The surface that the binder covered was helical, with two tyrosines and several aliphatic side chains lying among serines, amides and charged residues. It belonged to a transposase InsH N-terminal domain-containing protein from Clostridia, of which this sequence may represent a single domain.

Target sequence: MLGAWRSHSDYQSFLVENIQPIYASDKNRVLQFSEALSKLYNLDLDVLKPVLEPYYSNTGSPAKNQPEVFRSFVLMSLLKCHSITKWVYMLHHDDLLCYMIGVSPDNIPGVGTHYDLINRL

The starting design, a minibinder of 87 residues: MEEDFERIREAVKRGDVDEVERLAQKLLSALRRMNAKKPDAMLDFVIKLLISMIKFMRKGRIDKAFGTLMIAKDVFLEYQKKERANQ

A model of the two together, with the target as the first chain:
Amino acid sequence: MLGAWRSHSDYQSFLVENIQPIYASDKNRVLQFSEALSKLYNLDLDVLKPVLEPYYSNTGSPAKNQPEVFRSFVLMSLLKCHSITKWVYMLHHDDLLCYMIGVSPDNIPGVGTHYDLINRL
Amino acid sequence: MEEDFERIREAVKRGDVDEVERLAQKLLSALRRMNAKKPDAMLDFVIKLLISMIKFMRKGRIDKAFGTLMIAKDVFLEYQKKERANQ
């Protein structure tokens, strides 16, 4: 079953608040992603929650952080990365990419978590 | 449009919530007209950032409003670069 689901509104607040210190330190680091940031900020995944719910078992542990894993695949595609293993490595080495998908650097979805979403859909 | 962002910036620094909102609403009207004519994700992001900046001002979060405004300005400049490169 679907677990905790951070709302689109909460994601938008999270993104703006967490990118401000990075922007203040090195604005070009943030601005290189202006188009990707714009697309992710506007991507309202809350409308997909009821559509996705049938693909999740009614038993077992709740699947947490599903909008964040979805945004991870979207950003991976926007940056033209074709390897989940390489992508997860990039997330572990760049706090800005973590904030863009909606996670803190302490809570990065792993390779297995990415494949779990693919196999579910 | 650069003058509009600079006037808002000065009002934010003064903490003048009413003037920030007045000036930002004028800029928002222009941006919304641009986005209606030729929809663009970066324009929409700028619009939403300016709305967030007004909300921060209303809450007394002047530092957050200022940071949000500067991001909005620079994203708008990136939009303009993109549009020039495409034409």

All structures and outcomes here were computed by a predictive model, and real binding may differ.

The binder met the target with its third and fourth helices. Helix 3 lay along the target from Ser34 to Asn42, while helix 4 reached from target Ile19 to Glu35. Each new design was made from the incumbent, the best design so far, and compared with it.

The first design carried the replacement M42I in helix 3, where the methionine had rested against target Ser34 and Glu35. Predicted affinity fell. Isoleucine kept only the Ser34 contact, and although new contacts appeared elsewhere, binder Met70 no longer packed against target Tyr23. A shorter, branched side chain probably fitted this site less well than flexible methionine.

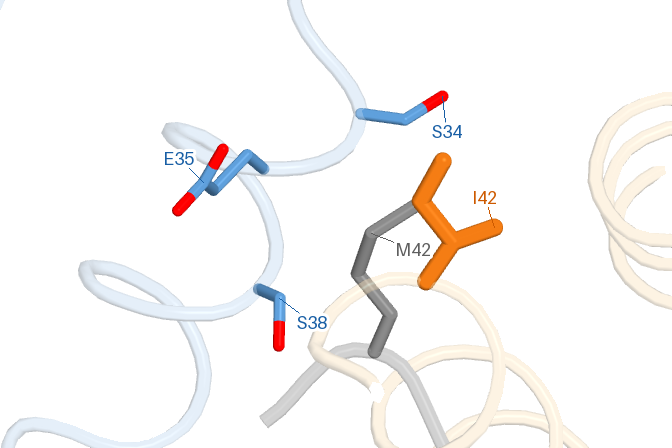
M42I near target Ser34, Glu35 and Ser38, with the old side chain in gray, the new one in orange and target residues in blue. Dashes in these pictures mark polar contacts in a single prediction; only those that persist from model to model count as bonds in the text.

In helix 4, M70R replaced a methionine that lay against target Tyr23 and shared a backbone hydrogen bond with it. Predicted affinity was essentially unchanged, and the starting design remained the incumbent. Arginine preserved the packing without the hydrogen bond, suggesting that its long aliphatic stem could stand in for methionine beside the ring.

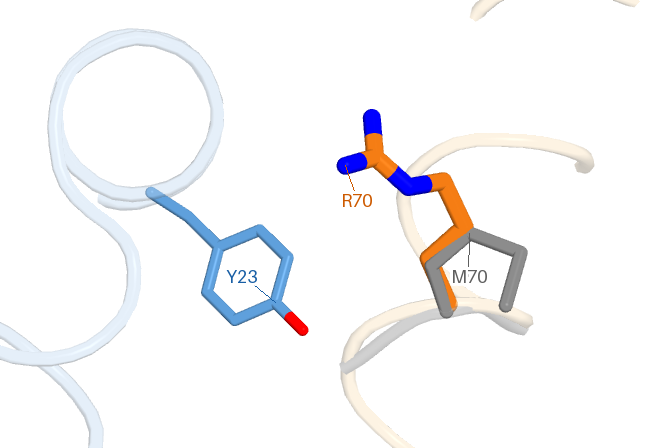
M70R beside target Tyr23.

M42F put an aromatic ring in place of the methionine touching target Ser34 and Glu35. This replacement was predicted to destabilize the complex. Phenylalanine reached both residues, but the salt bridge from binder Lys82 to target Glu35 disappeared. The rigid ring may have disturbed the arrangement around that glutamate.

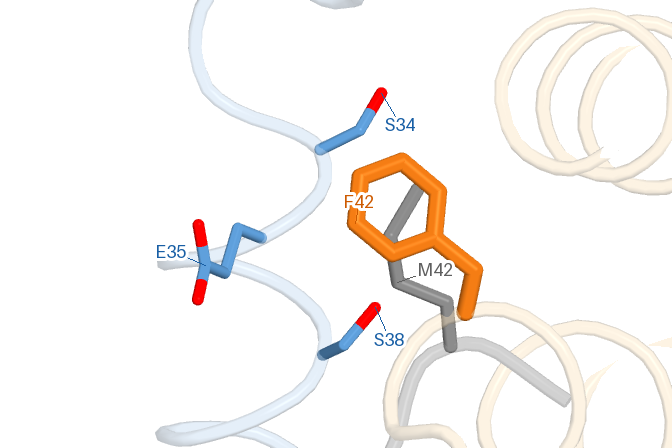
M42F with target Ser34, Glu35 and Ser38.

The next design, D74R, reversed a charge in helix 4. Binder Asp74 had hydrogen-bonded to target Tyr23, packed against Tyr23 and Leu31, and formed a salt bridge with Lys27. Predicted affinity fell sharply. The binder could not be placed reliably, so no new contacts could be assigned, but a long, positive side chain would plausibly suit the neighborhood of a lysine poorly.

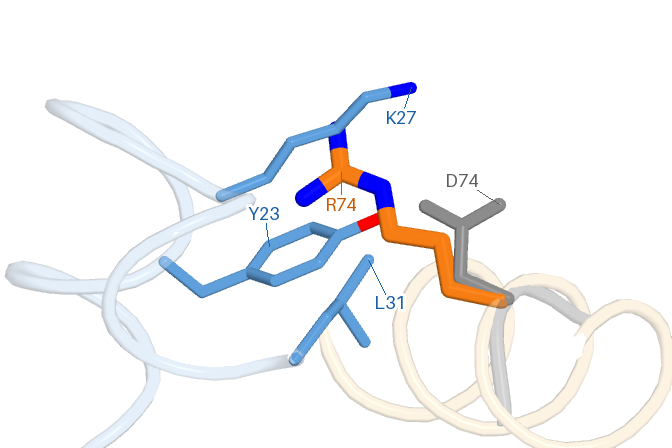
D74R laid onto the incumbent's pose, with target Tyr23, Lys27 and Leu31.

Two helix 4 replacements, M70D and V75F, were made together. Met70 had supplied packing and a backbone hydrogen bond at target Tyr23, whereas Val75 only grazed target Leu31 and Ser34. The pair was predicted to destabilize the complex. Phe75 spread over target Val30, Leu31, Ser34 and Leu37, but Asp70 retained only the backbone bond, and binder Phe45 lost its contact with target Leu37. The new ring may have competed with Phe45, or the lost tyrosine packing may have mattered more; the two effects could not be separated.

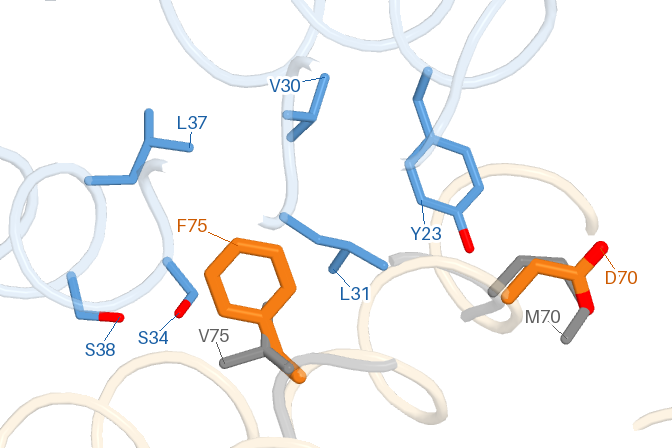
M70D and V75F with target Tyr23, Val30, Leu31, Ser34 and Leu37.

Binder Phe45, in helix 3, lay across target Leu37, Ser38 and Tyr41. With F45L, predicted affinity fell by a large margin. Leucine still met Leu37 and Ser38 but no longer packed against Tyr41, and on the other helix Met70 lost both its contacts with target Tyr23. Hydrophobic character alone was apparently insufficient here, where the reach and flat face of a ring could engage the target's Tyr41.

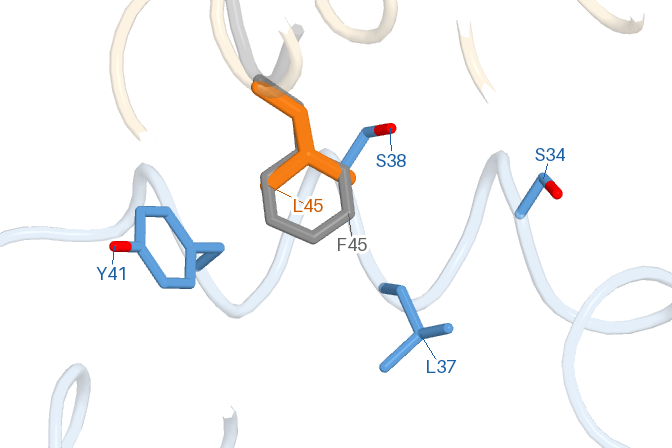
F45L among target Ser34, Leu37, Ser38 and Tyr41.

A41R and K64F altered one residue in each interface helix. Binder Ala41 had made only glancing contact with target Ser38, Lys39 and Asn42, and Lys64 had a backbone hydrogen bond with target Gln20. Together they were predicted to destabilize the complex severely, and no dependable binding arrangement emerged. Arginine might have been crowded or repelled near target Lys39, but the new phenylalanine could equally have been responsible.

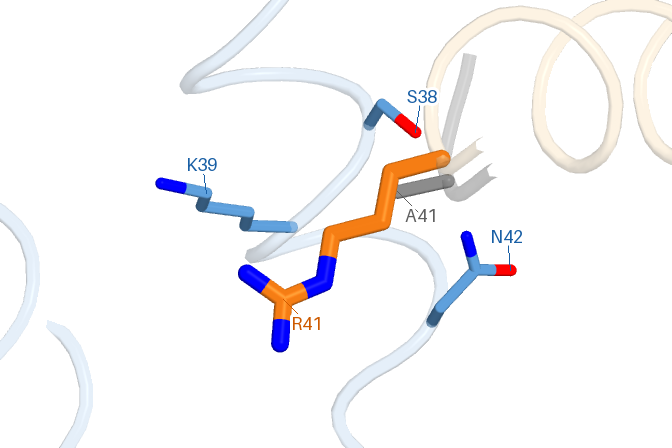
A41R near target Ser38, Lys39 and Asn42.

With M42Y, a tyrosine took over the methionine's place against target Ser34 and Glu35. The result was a fall in predicted affinity. As with phenylalanine, both local contacts survived while the salt bridge between binder Lys82 and target Glu35 was lost. The repetition suggested that the bulk of the ring was the difficulty, with or without a hydroxyl group.

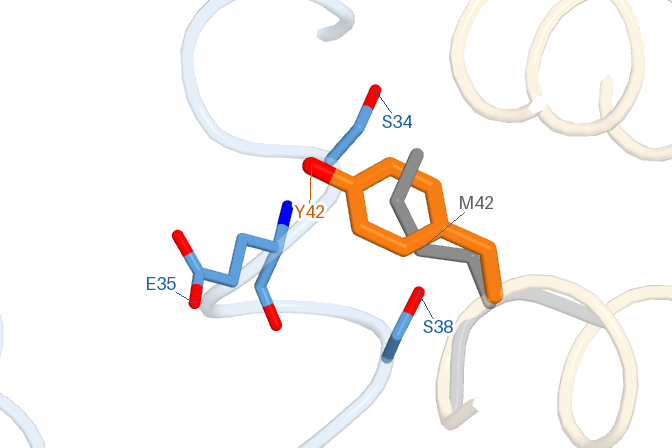
M42Y beside target Ser34, Glu35 and Ser38.

Another design combined F45I and K48R in helix 3. Phe45 had covered target Leu37, Ser38 and Tyr41, while Lys48 leaned on the same tyrosine and hydrogen-bonded to target Asn42. Predicted affinity fell steeply, and the binder's position became uncertain. Both replacements preserved broad chemical class, yet both changed the shapes presented to target Tyr41. Loss of the ring was a reasonable suspect after F45L, although arginine may also have contributed.

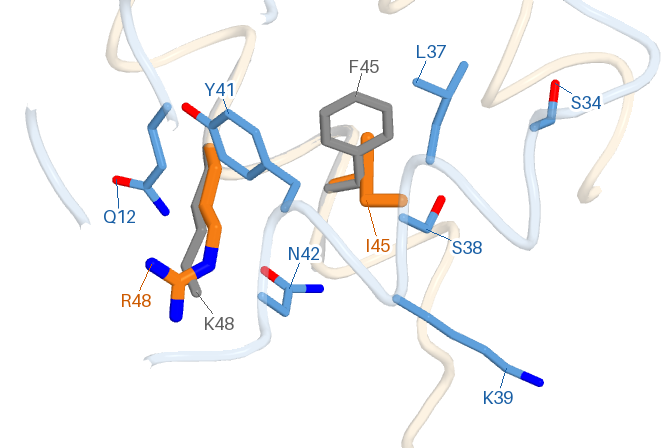
F45I and K48R laid onto the incumbent's pose, with target residues including Leu37, Ser38, Tyr41 and Asn42.

D74Q substituted a neutral amide for the aspartate that engaged target Tyr23, Lys27 and Leu31. It was predicted to destabilize the complex greatly, leaving no trustworthy model of the contacts. Glutamine introduced no positive charge, so repulsion alone could not account for both results at this position. The short carboxylate itself, able to accept a hydrogen bond and pair with lysine at once, seemed to be needed.

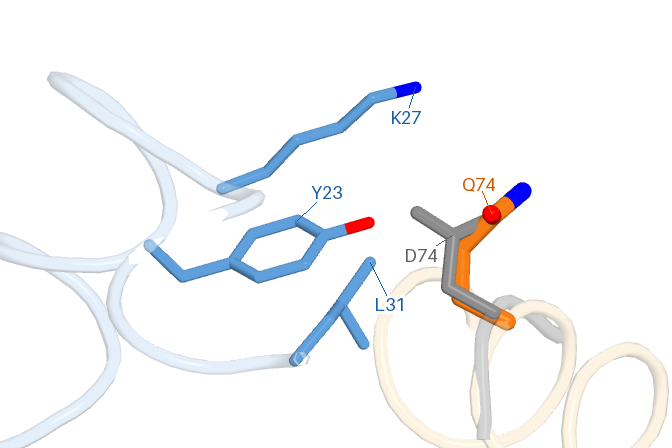
D74Q with target Tyr23, Lys27 and Leu31.

One turn farther along helix 4, E78Y replaced a glutamate that only brushed target Ser34. Predicted affinity fell below that of the incumbent. The tyrosine packed against the serine, but binder Lys82 again lost its salt bridge to target Glu35. The added packing probably did not repay the loss of that charge pair.

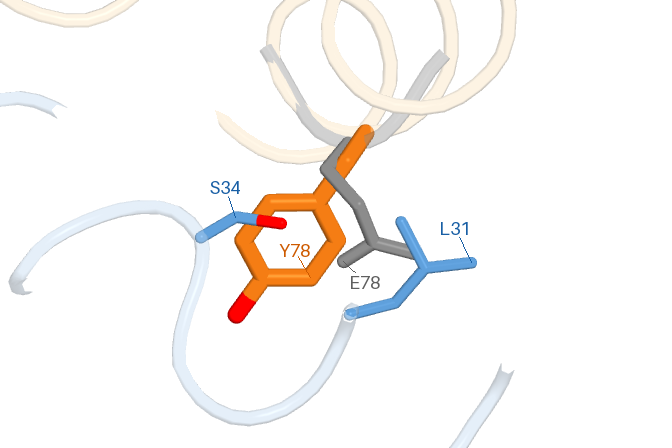
E78Y near target Leu31 and Ser34.

A41L enlarged the helix 3 alanine that sat just within reach of target Ser38, Lys39 and Asn42. The model predicted a destabilized complex. Leucine packed against Lys39 and Asn42 and made a backbone hydrogen bond with the latter, so the contacts offered no clear explanation. Covering polar groups with a hydrophobic side chain may have carried a cost.

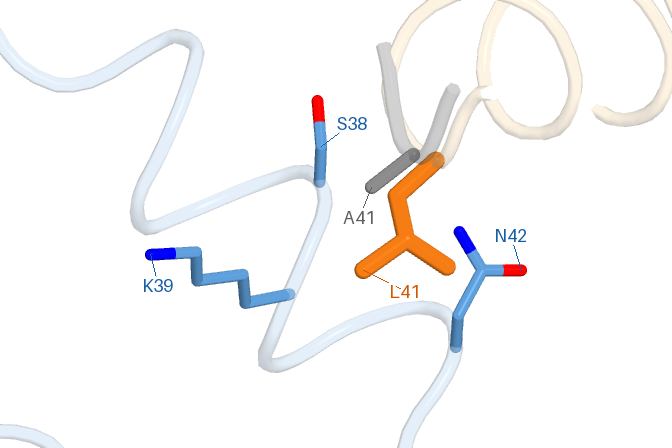
A41L beside target Ser38, Lys39 and Asn42.

S52E introduced a negative charge into helix 3, at a serine in marginal contact with target Tyr41. Predicted affinity rose, and this design became the incumbent. Glutamate touched the tyrosine just as lightly, leaving the gain unexplained by direct contacts. Its greater tendency to form helices, or a longer-range electrostatic effect, might have helped.

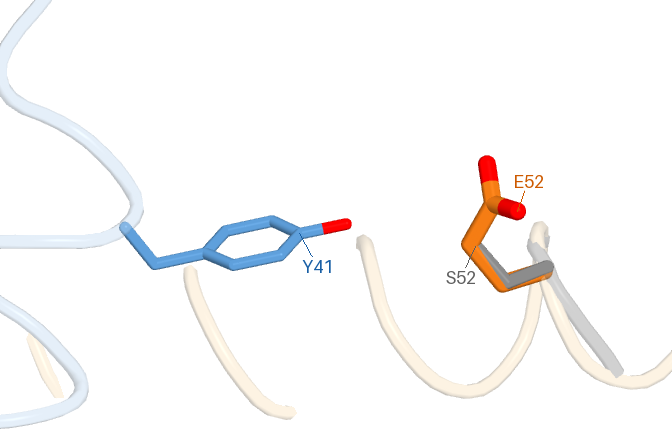
S52E near target Tyr41.

With Glu52 carried forward, D44E and F56Y were added in helix 3. Asp44 had hydrogen-bonded to target Asn42, and Phe56 had scarcely reached target Glu17. The combination was predicted to stabilize the complex, and both replacements passed into a new incumbent. Glu44 packed against Asn42 in place of the hydrogen bond, Tyr56 hydrogen-bonded to Glu17, and binder Val75 settled against target Ser34. A tyrosine hydroxyl meeting a carboxylate was a plausible source of the gain, but neither replacement had been made alone.

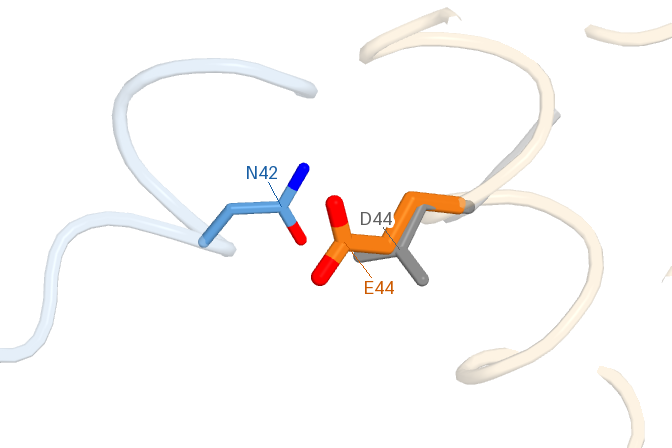
D44E beside target Asn42.

E44G and K48M then changed two binder neighbors of target Asn42. Glu44 had packed against it, while Lys48 had hydrogen-bonded to it and lain along target Tyr41. A large fall in predicted affinity followed. Glycine hardly touched the asparagine, and methionine kept only the tyrosine contact. Binder Lys64 gained a salt bridge to target Glu17, but Val75 lost its packing against target Ser34. Stripping two contacts from Asn42 was probably costly, and glycine may also have loosened the helix.

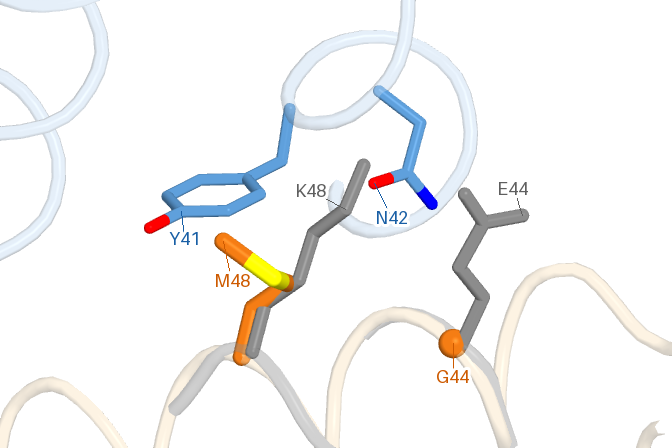
E44G and K48M with target Tyr41 and Asn42.

K48M was next made alone, replacing the lysine that spanned target Tyr41 and Asn42 while retaining binder Glu44. It was predicted to destabilize the complex, though less than the double replacement. Methionine again kept the packing and lost the hydrogen bond, with the same changes at binder Lys64 and Val75 and an added contact from Ala41 to target Ser38. The comparison suggested that lysine's amino group was useful, and that glycine at position 44 had imposed a further penalty.

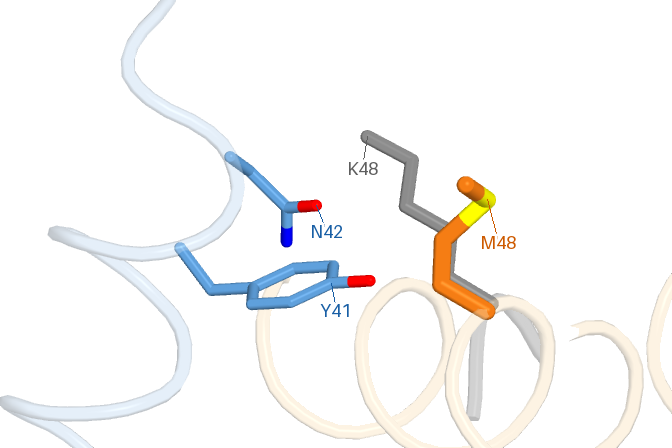
K48M beside target Tyr41 and Asn42.

In the incumbent, binder Ala41 shared a backbone hydrogen bond with target Asn42. When A41G removed its methyl group, predicted affinity fell. The backbone bond persisted and binder Arg61 gained a salt bridge to target Glu17, but both Met42 and Val75 ceased to pack against target Ser34. The flexibility of glycine may have made helix 3 a less steady support for these contacts.

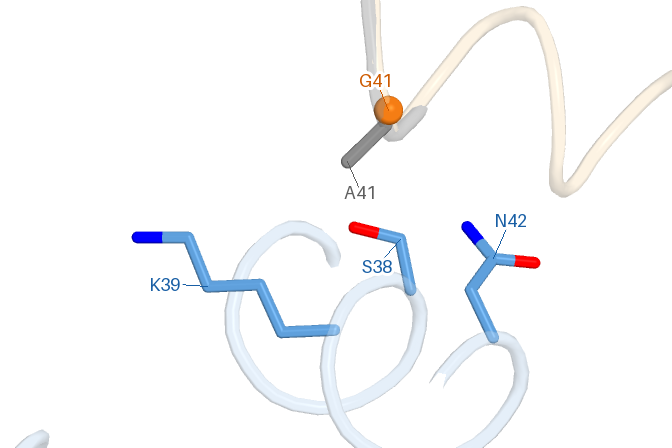
A41G near target Ser38, Lys39 and Asn42.

M42L exchanged the methionine against target Ser34 and Glu35 for a branched residue of similar size. The replacement was predicted to destabilize the complex strongly. Leucine kept both contacts, and others appeared with target Ser38 and Glu17. However, binder Ala41 lost its backbone bond with target Asn42, and Asp74 and Val75 lost their packing against target Tyr23 and Ser34, respectively. These scattered changes suggested that accommodating the branch had altered how both helices sat.

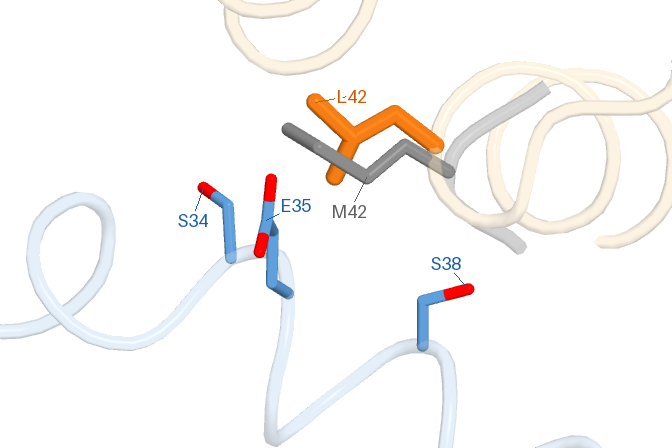
M42L with target Ser34, Glu35 and Ser38.

A41G was also paired with Y56F, changing the alanine that had a backbone bond with target Asn42 and the tyrosine that hydrogen-bonded to target Glu17. For this pair, predicted affinity fell. Gly41 kept its backbone bond, Phe56 merely skimmed target Val16 and Glu17, and binder Met42 and Val75 again lost their packing against target Ser34. Because A41G alone had given a comparable outcome, the value of the tyrosine hydroxyl remained unresolved.

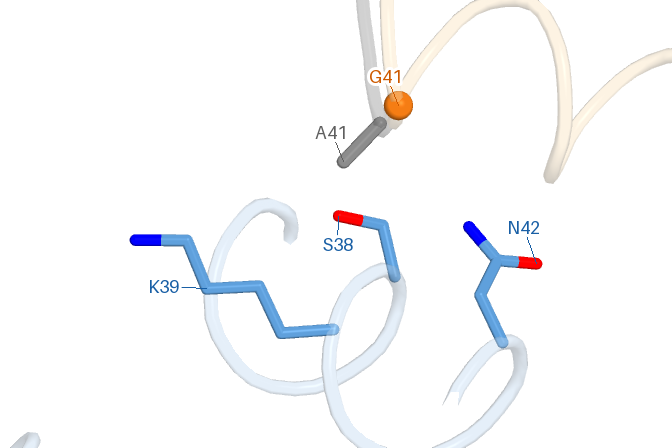
A41G with target Ser38, Lys39 and Asn42.

The best design overall therefore carried D44E, S52E and F56Y. Its interface was modelled with confidence, and its predicted affinity had risen far above that of the starting design.

Final sequence: MEEDFERIREAVKRGDVDEVERLAQKLLSALRRMNAKKPDAMLEFVIKLLIEMIKYMRKGRIDKAFGTLMIAKDVFLEYQKKERANQ

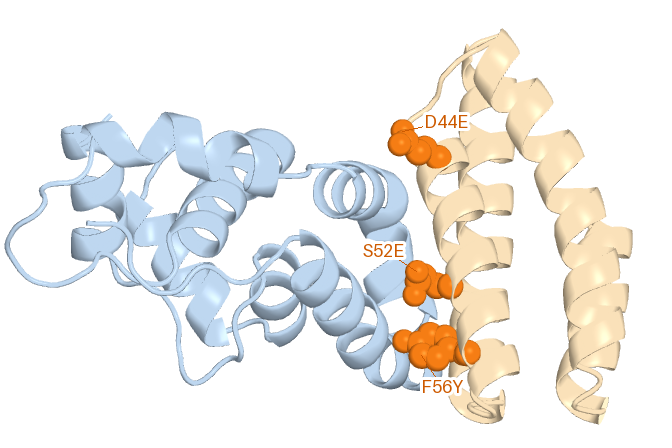
The whole final complex, with the target in pale blue, the binder in pale orange and the side chains changed by D44E, S52E and F56Y as orange spheres.

Against this target, the predictions favored a short acidic side chain at binder position 74, facing target Tyr23 and Lys27, and an aromatic ring at position 45, spanning target Leu37 and Tyr41. At position 42 they preferred flexible, unbranched methionine to every branched or aromatic alternative tried. Near target Asn42 they favored alanine at binder position 41 and, at 48, a lysine able both to pack and to donate a hydrogen bond. Glutamate at 52 was favored alone, and glutamate at 44 with tyrosine at 56 as a pair. Binder Thr68 and Ile71 completed the modelled interface around target Gln20, but were never varied.

The predictions disfavored removing the charge at binder position 74, trading the ring at 45 for an aliphatic group, and placing glycine at 41 or 44. They also disfavored aromatic residues at 42 or 78, each of which came with loss of the salt bridge from binder Lys82 to target Glu35. On this partly polar surface, they generally favored preserving the existing fit and charge pairs over adding hydrophobic bulk.